A binder for this site on endoribonuclease L-PSP has to cover an uneven, largely helical surface. Glycine and alanines offer little to grip, methionine and aromatic side chains present bulkier nonpolar shapes, and acidic groups lie among them. The chemical problem is to shield the nonpolar parts from water without burying an unpaired charge.

The target sequence: MERTAINPVTWSTEMGFNQGELVSGHTRTLFVSGQTAMSPEGRPQHADDMAAQLALSLDNLEAVLAGADMSLENLVRLNVYTTDVDALFPHYGELAARLAAAKAAPATTMLGVTRLAIPTLLVELEATAVA

The starting design, a 68-residue minibinder: SEEERERAFRKVKRAFRESFLKLADVDPELAERIFRIQVEMEVLQYGGEYRRRFLRFAEELLEEIRRR

Predicted complex (target, then binder):
């Protein structure tokens, strides 16, 4: 498997993500459903707590990856959806820290949305991983 | 109210500090680059004394990041 970072411009690499990720010769692709601060029983957690919701969403993402014998290192695409971009930005360092610790720099989009499907949830992570 | 605004301001500073020091423990150069960009965006949220207070906080946090 080969992964090639595609950066006709470099401003995003200074923020820890590539403009594109070209993948070839891989044998497995994992599409990850949006991960949020849900307990294993399907109960939303950490109402009004963006930091805790982000941390649990990342933990849940890692759990799905581990189920496929993958880790954050395997991420090639990450979408971050939030109900409040301004509230999320002060916590961006935590997301960046976990990705950097894993040597992960997926192609990334971050968007504000009117709401997530469950009203108390503030952030949702959608990802694609390869091996 | 002013009390609500002050509480929100303290929460924002705490969040920046906690998250970016975690990043600095992994990659201090990346932490500095991202935080500088975020400071430029965050100051647009403030006017007057809150803007000056946030910029002073940001200078202090940048120094702490650089020491990592």
């Amino acid at each position: 498997m080969e992964r090639t970072a595609i950066n006709p411009v470099t401003w995003s690499t200074e923020m820890g993500f590539n403009q594109g990720e070209l993948v070839s010769g891989h044998t497995r692709t994992l599409f990850v459903s949006g991960q949020t601060a849900m307990s294993p029983e399907g109960r939303p957690q950490h109402a009004d707590d963006m930091a805790a919701q982000l941390a649990l969403s990342l933990d849940n993402l890692e759990a799905v990856l581990a189920g496929a014998d993958m880790s954050l290192e395997n991420l090639v695409r990450l979408n971050v959806y939030t109900t409040d971009v301004d509230a999320l930005f002060p916590h961006y360092g935590e997301l960046a820290a976990r990705l950097a610790a894993a040597k992960a720099a997926p192609a990334t989009t971050m968007l504000g949305v009117t709401r997530l499907a469950i009203p108390t949830l503030l952030v949702e992570l959608e990802a694609t991983a390869v091996a | 109210s002013e009390e609500e605004r002050e509480r929100a301001f303290r929460k924002v500073k705490r969040a920046f500090r906690e998250s970016f020091l975690k990043l600095a423990d992994v990659d201090p150069e990346l932490a500095e680059r991202i935080f500088r960009i975020q400071v430029e965006m965050e100051v647009l949220q403030y006017g007057g004394e809150y803007r000056r207070r946030f910029l002073r906080f940001a200078e202090e946090l940048l120094e702490e990041i650089r020491r990592r």

All structures and binding effects described here were predicted by computation, and none was measured in a laboratory.

At the start, two binder helices formed the interface. Helix 1 ran from target Pro90 to Ala101, while helix 2 lay against target Glu14, Met15, Gly16, Phe89 and Tyr92. Each trial made a pair of substitutions in the parent sequence, meaning the best binder design so far, and they were carried forward only if predicted binding improved.

Trial 1 changed Val12 to Trp and Leu30 to Val, and computed binding went down sharply. On helix 1, Val12 had only grazed target Pro90, while Leu30 on helix 2 had rested against target Met15 and Gly16. The variant could not be placed reliably on the target, so the effects of the bulky indole and the shorter valine could not be traced.

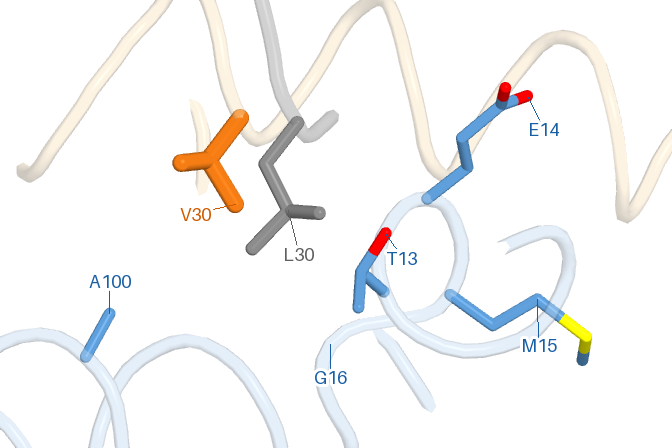
Leu30 to Val near target Met15 and Gly16, with the old side chain gray, the new one orange and target residues blue. In every panel, a dashed line is a polar contact in that particular model; the text follows the consensus of the predictions, so the two can differ.

In trial 2, Phe16 to Gln and Met41 to Phe weakened the modelled interaction. Gln16 still met target Pro90, but Phe41 lost methionine's contact with target Phe89. Binder Ser19 gained hydrogen bonds to the target backbone, while binder Ala15 parted from target Pro90 and His91. The new polar bonds apparently did not repay the lost packing.

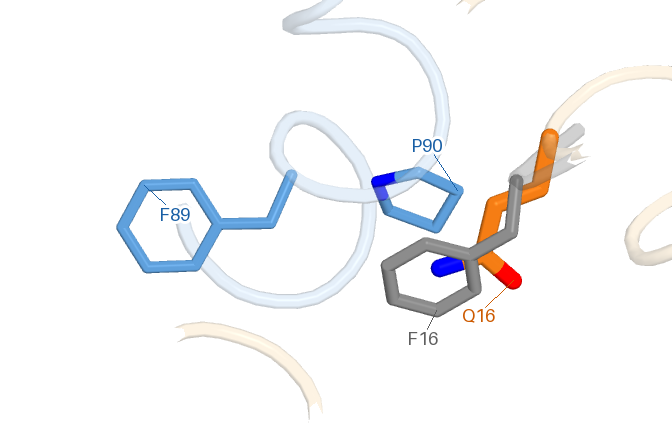
Phe16 to Gln beside target Phe89 and Pro90.

With Leu23 to Trp and Gln38 to Trp, the trial 3 variant was predicted to bind far more weakly. Leu23 had covered target Gly93, Ala96 and Ala97, and Gln38 had touched target Phe89. No dependable bound arrangement emerged. Small target residues let a helix approach closely, which may have left too little room for tryptophan at position 23.

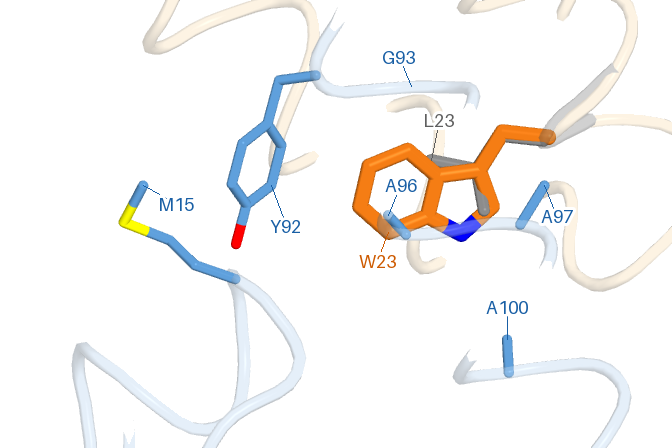
Leu23 to Trp, overlaid on the parent's pose, near target Gly93, Ala96 and Ala97.

Trial 4, Leu30 to Lys and Arg36 to Lys, left computed binding about the same. Lys30 gave up the contacts with target Met15 and Gly16 and merely brushed target Ala100, while position 36 had no lasting partner before or after. Leucine's packing at position 30 therefore seemed dispensable, at least with another long side chain in its place.

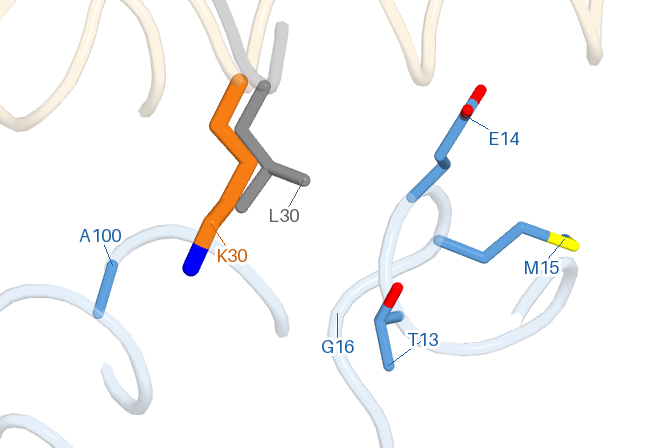
Leu30 to Lys with target Met15, Gly16 and Ala100.

Lys22 to Glu and Leu23 to Phe made the modelled interaction much weaker in trial 5. Lys22 had formed a salt bridge with target Glu94, and glutamate put a negative charge beside that same carboxylate. Phe23 kept leucine's partners, although helix 2 lost contacts with target Glu14, Gly16 and Phe89. Repulsion was a likely cause, possibly compounded by the larger ring.

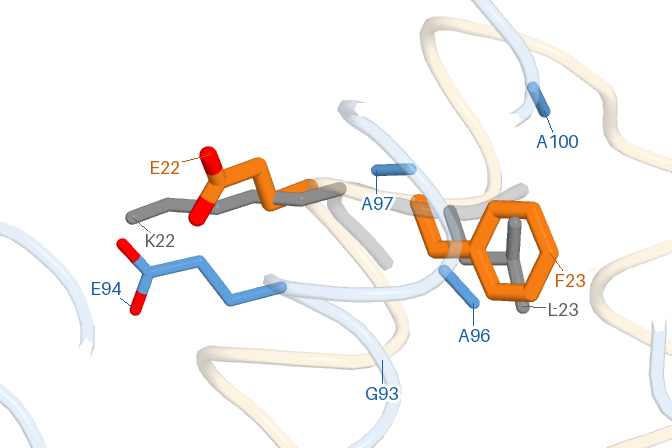
Lys22 to Glu and Leu23 to Phe facing target Gly93, Glu94, Ala96 and Ala97.

Trial 6 changed Gln38 to Glu and Gln45 to Arg, both on helix 2, and computed binding went up. Position 38 stayed against target Phe89. Whereas Gln45 had scarcely reached target Asp86, the longer, positively charged arginine lay against it and formed a salt bridge. That pairing was the likelier explanation, though neither substitution was tested alone. Both entered the parent sequence.

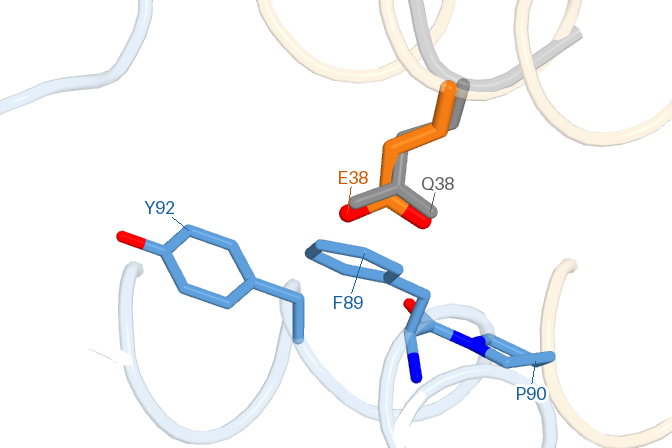
Gln38 to Glu beside target Phe89, Pro90 and Tyr92.

After Asp25 to Glu and Glu38 to Phe in trial 7, the modelled interaction was essentially unchanged. Position 25 stayed out of the interface. Phe38 reached target Met15 and Tyr92 as well as Phe89, while binder Leu30 left target Gly16. Touching more of the nonpolar surface brought no net predicted gain.

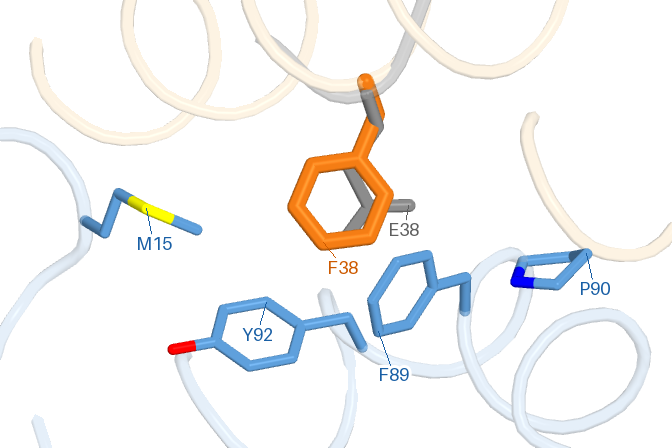
Glu38 to Phe among target Met15, Phe89 and Tyr92.

Trial 8 combined Arg33 to Leu with Ile34 to Asp, and computed binding fell steeply. In the parent sequence, Arg33 made a salt bridge with target Glu14, and Ile34 nestled against target Met15 and Tyr92. The variant's placement was too uncertain to read contacts from. Removing a charge pair and bringing a carboxylate to a nonpolar patch could both have been costly.

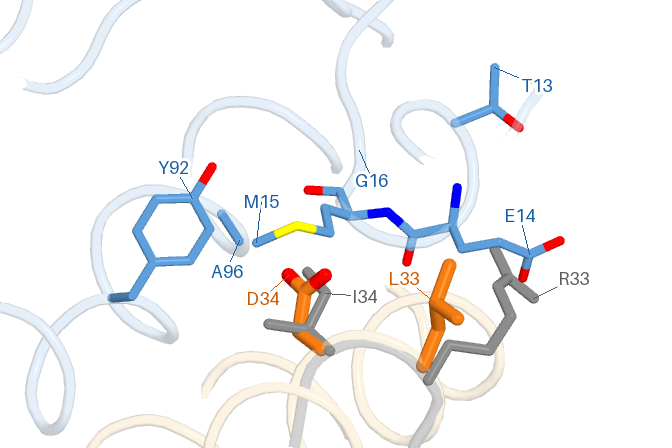
Arg33 to Leu and Ile34 to Asp, overlaid on the parent's pose, near target Glu14, Met15 and Tyr92.

Ala15 to Ser and Phe20 to Leu, in trial 9, gave a design predicted to bind much more weakly. Alanine had sat snugly on target Pro90 and His91, which serine only skimmed, and Leu20 lost phenylalanine's contact with target Gly93. Glycine leaves its backbone exposed, and a broad ring may cover that surface better than leucine can.

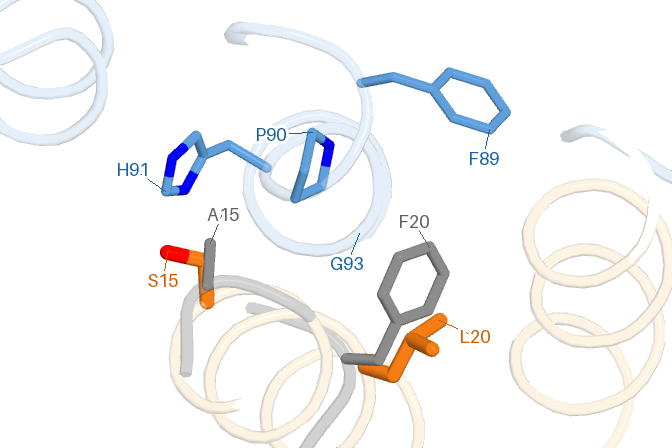
Ala15 to Ser and Phe20 to Leu opposite target Pro90, His91 and Gly93.

In trial 10, Phe16 to Gln and Leu23 to Ile greatly weakened the modelled interaction. The original residues had covered target Pro90, Gly93, Ala96 and Ala97, but the variant yielded no trustworthy complex. Isoleucine matches leucine in size yet branches nearer the backbone, so shape may have mattered alongside the loss of the aromatic ring.

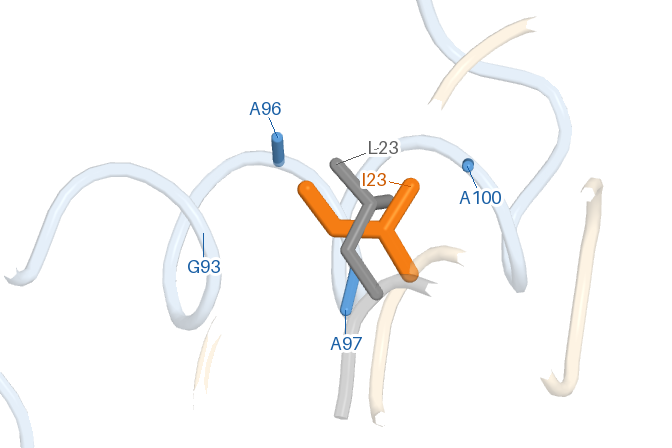
Leu23 to Ile near target Gly93, Ala96 and Ala97.

Trial 11 introduced Val26 to Leu and Leu30 to Ser, and computed binding dropped a long way. Val26 had lain on target Ala100 and Ala101, and Leu30 on target Gly16. The new side chains could not be located with confidence. Since lysine had been tolerated at position 30, crowding at position 26 was plausible, though the small serine could also have contributed.

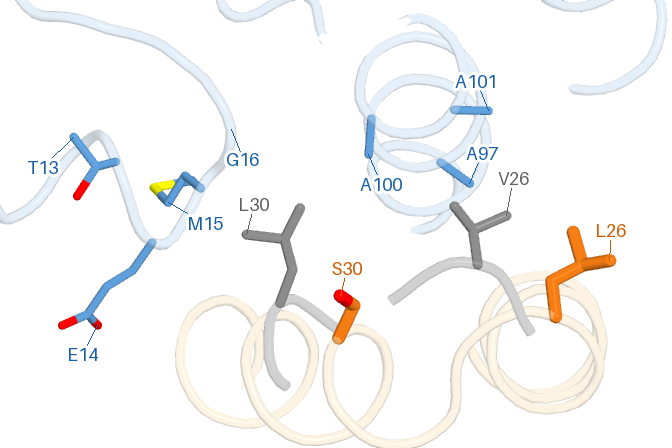
Val26 to Leu and Leu30 to Ser with target Gly16, Ala100 and Ala101.

With Ile37 to Val and Glu38 to Leu, the trial 12 design was predicted to bind more tightly. Val37 kept the contact with target Met15, and Leu38 touched target Tyr92 in addition to Phe89. Binder Phe16 also gained a contact with target Phe89. A medium-sized hydrocarbon probably suited those aromatic rings better than a carboxylate did, although valine's share was not isolated. Both substitutions joined Arg45 in the parent sequence.

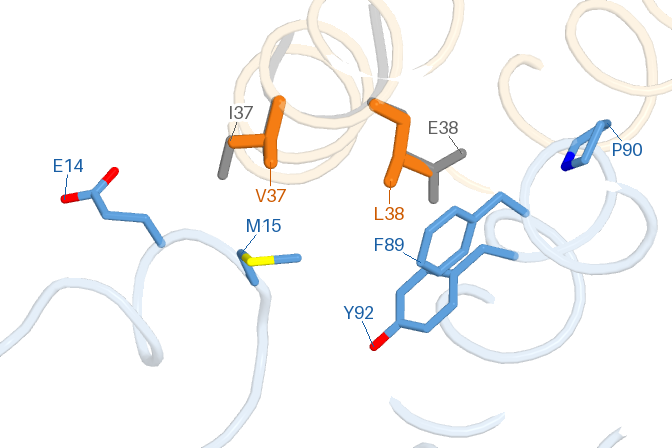
Ile37 to Val and Glu38 to Leu beside target Met15, Phe89 and Tyr92.

Trial 13 changed Ile34 to Met and Leu38 to Ala, and computed binding went down. Met34 retained target Met15 and Tyr92 and added target Ala96, but Ala38 reached only target Phe89. Shortening position 38 away from target Tyr92 may have cost more than methionine supplied.

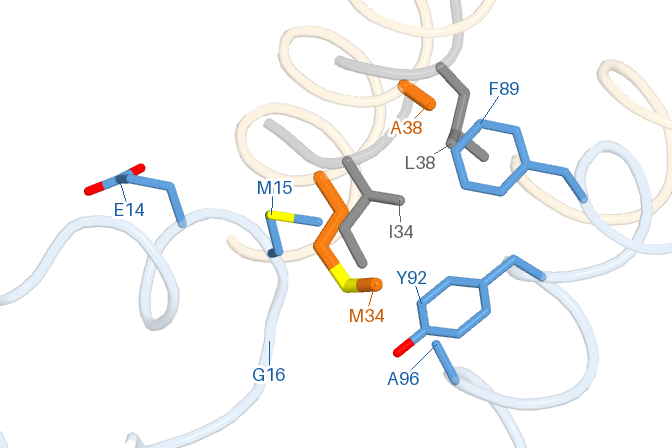
Ile34 to Met and Leu38 to Ala with target Met15, Phe89, Tyr92 and Ala96.

Ala8 to Arg and Val12 to Ala, early in helix 1, made the modelled interaction weaker in trial 14. Neither residue at position 8 engaged the target consistently, and position 12 remained at the fringe of target Pro90. The contacts did not explain this result.

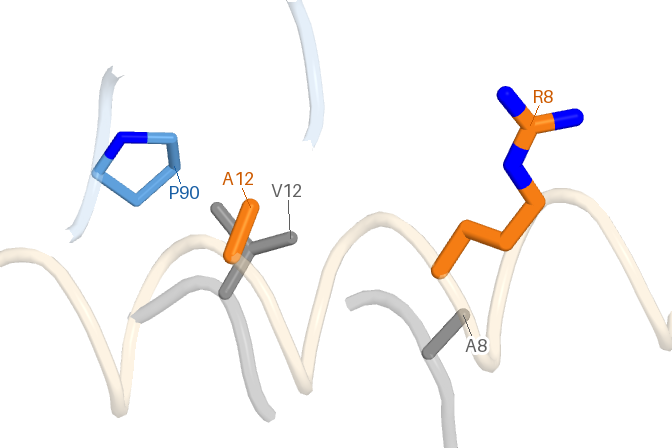
Ala8 to Arg and Val12 to Ala, shown with target Pro90.

Trial 15 paired Ile34 to Met with Val37 to Leu, and computed binding held roughly level. Met34 again added target Ala96, Leu37 added target Glu14, and binder Leu38 traded target Tyr92 for Met15. Methionine thus seemed acceptable at position 34, which pointed toward Ala38 as the liability in trial 13.

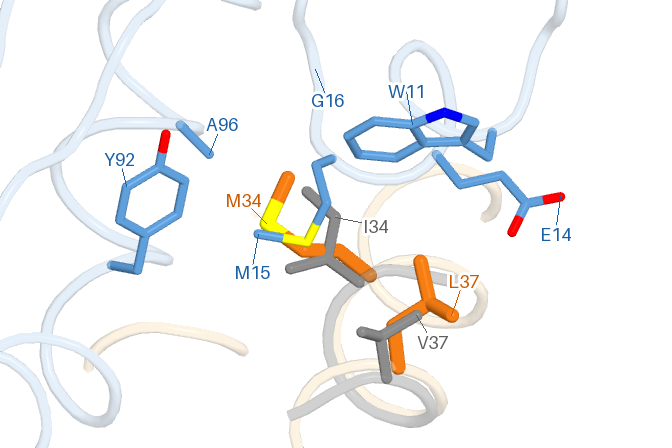
Ile34 to Met and Val37 to Leu near target Glu14, Met15, Tyr92 and Ala96.

Carrying Leu23 to Val and Leu38 to Phe, the trial 16 variant was predicted to bind more weakly. Both positions kept their partners. Binder Ala15 lost target His91, while binder Ile34 gained a backbone hydrogen bond with target Glu14. These shifts offered no clear cause, though a side chain can keep its neighbours and still fit them less well.

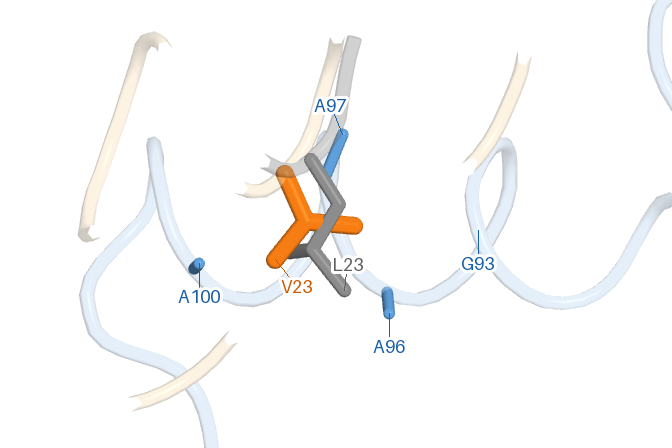
Leu23 to Val facing target Gly93, Ala96 and Ala97.

In trial 17, Leu23 to Arg and Ile34 to Tyr sent computed binding far down. Leucine had occupied the surface around target Gly93 and Ala96, and isoleucine had adjoined target Met15 and Tyr92. No convincing bound structure was found, perhaps because these nonpolar spaces could not house a long charged chain and a large phenol ring.

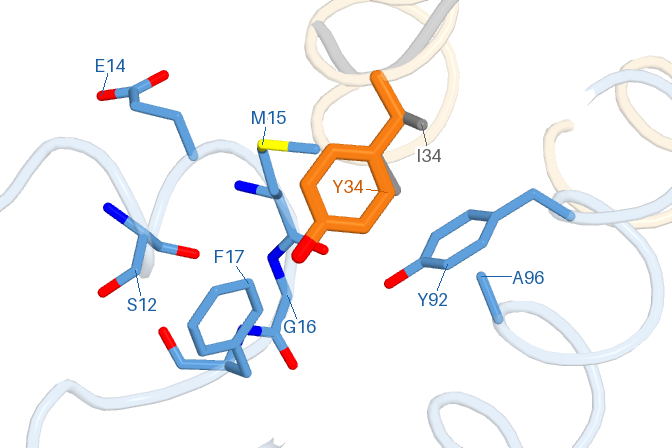
Ile34 to Tyr, overlaid on the parent's pose, near target Met15, Tyr92 and Ala96.

Trial 18, Leu38 to Ala and Met41 to Trp, made little difference to the modelled interaction. Ala38 again lost target Tyr92, while Trp41 extended beyond target Phe89 to Trp11 and Met15. The large indole, about a helical turn away, may have made up for the smaller side chain at position 38.

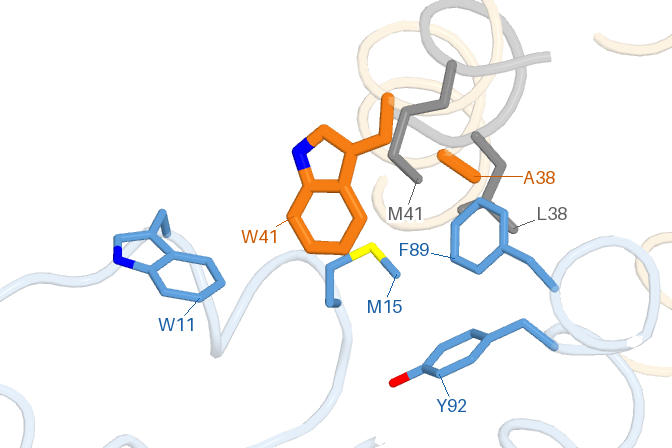
Leu38 to Ala and Met41 to Trp among target Trp11, Met15, Phe89 and Tyr92.

Phe16 to Asp and Arg33 to Gly made the modelled interaction far weaker in trial 19. Phe16 had pressed against target Phe89 and Pro90, and Arg33 had held target Glu14 through a salt bridge and a hydrogen bond to its backbone. The variant had no reliable placement. Aspartate probably suited the nonpolar surface poorly, while glycine removed the charge pair and may have loosened helix 2.

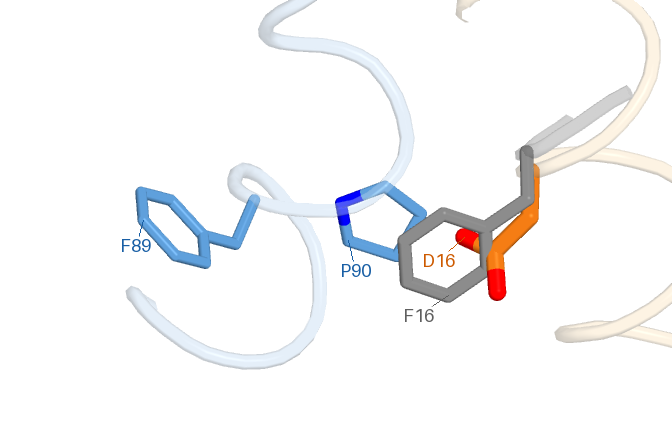
Phe16 to Asp beside target Phe89 and Pro90.

The best design overall came from trial 12, and differed from the start by Ile37 to Val, Gln38 to Leu and Gln45 to Arg. It was predicted to bind more tightly than the starting design, with a confidently modelled interface.

Its sequence: SEEERERAFRKVKRAFRESFLKLADVDPELAERIFRVLVEMEVLRYGGEYRRRFLRFAEELLEEIRRR

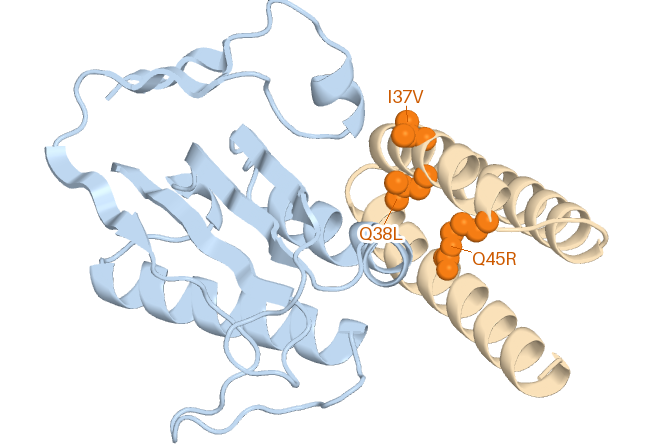
The final complex, with the target pale blue, the binder pale orange and the side chains that differ from the start as orange spheres.

Because substitutions came in pairs, preferences at single positions remain inferences. On binder helix 1, the predictions favored keeping a close nonpolar fit: small Ala15 and aromatic Phe16 at target Pro90, Phe20 over target Gly93, and Leu23 and Val26 along the target's alanines, with binder Ser19 hydrogen-bonded to the target backbone. On helix 2, they favored medium-sized nonpolar side chains at positions 34, 37, 38 and 41, facing target Met15, Phe89 and Tyr92. This helix accepted more variety, although extra bulk brought no net gain.

Around that core, the predictions favored positive partners for the target's acids: binder Lys22 for Glu94, binder Arg33 for Glu14 and binder Arg45 for Asp86. They argued against an acid facing target Glu94, against polar or charged side chains at binder positions 16 and 34, and against reshaping binder Leu23, since every variant that replaced it had lower computed binding.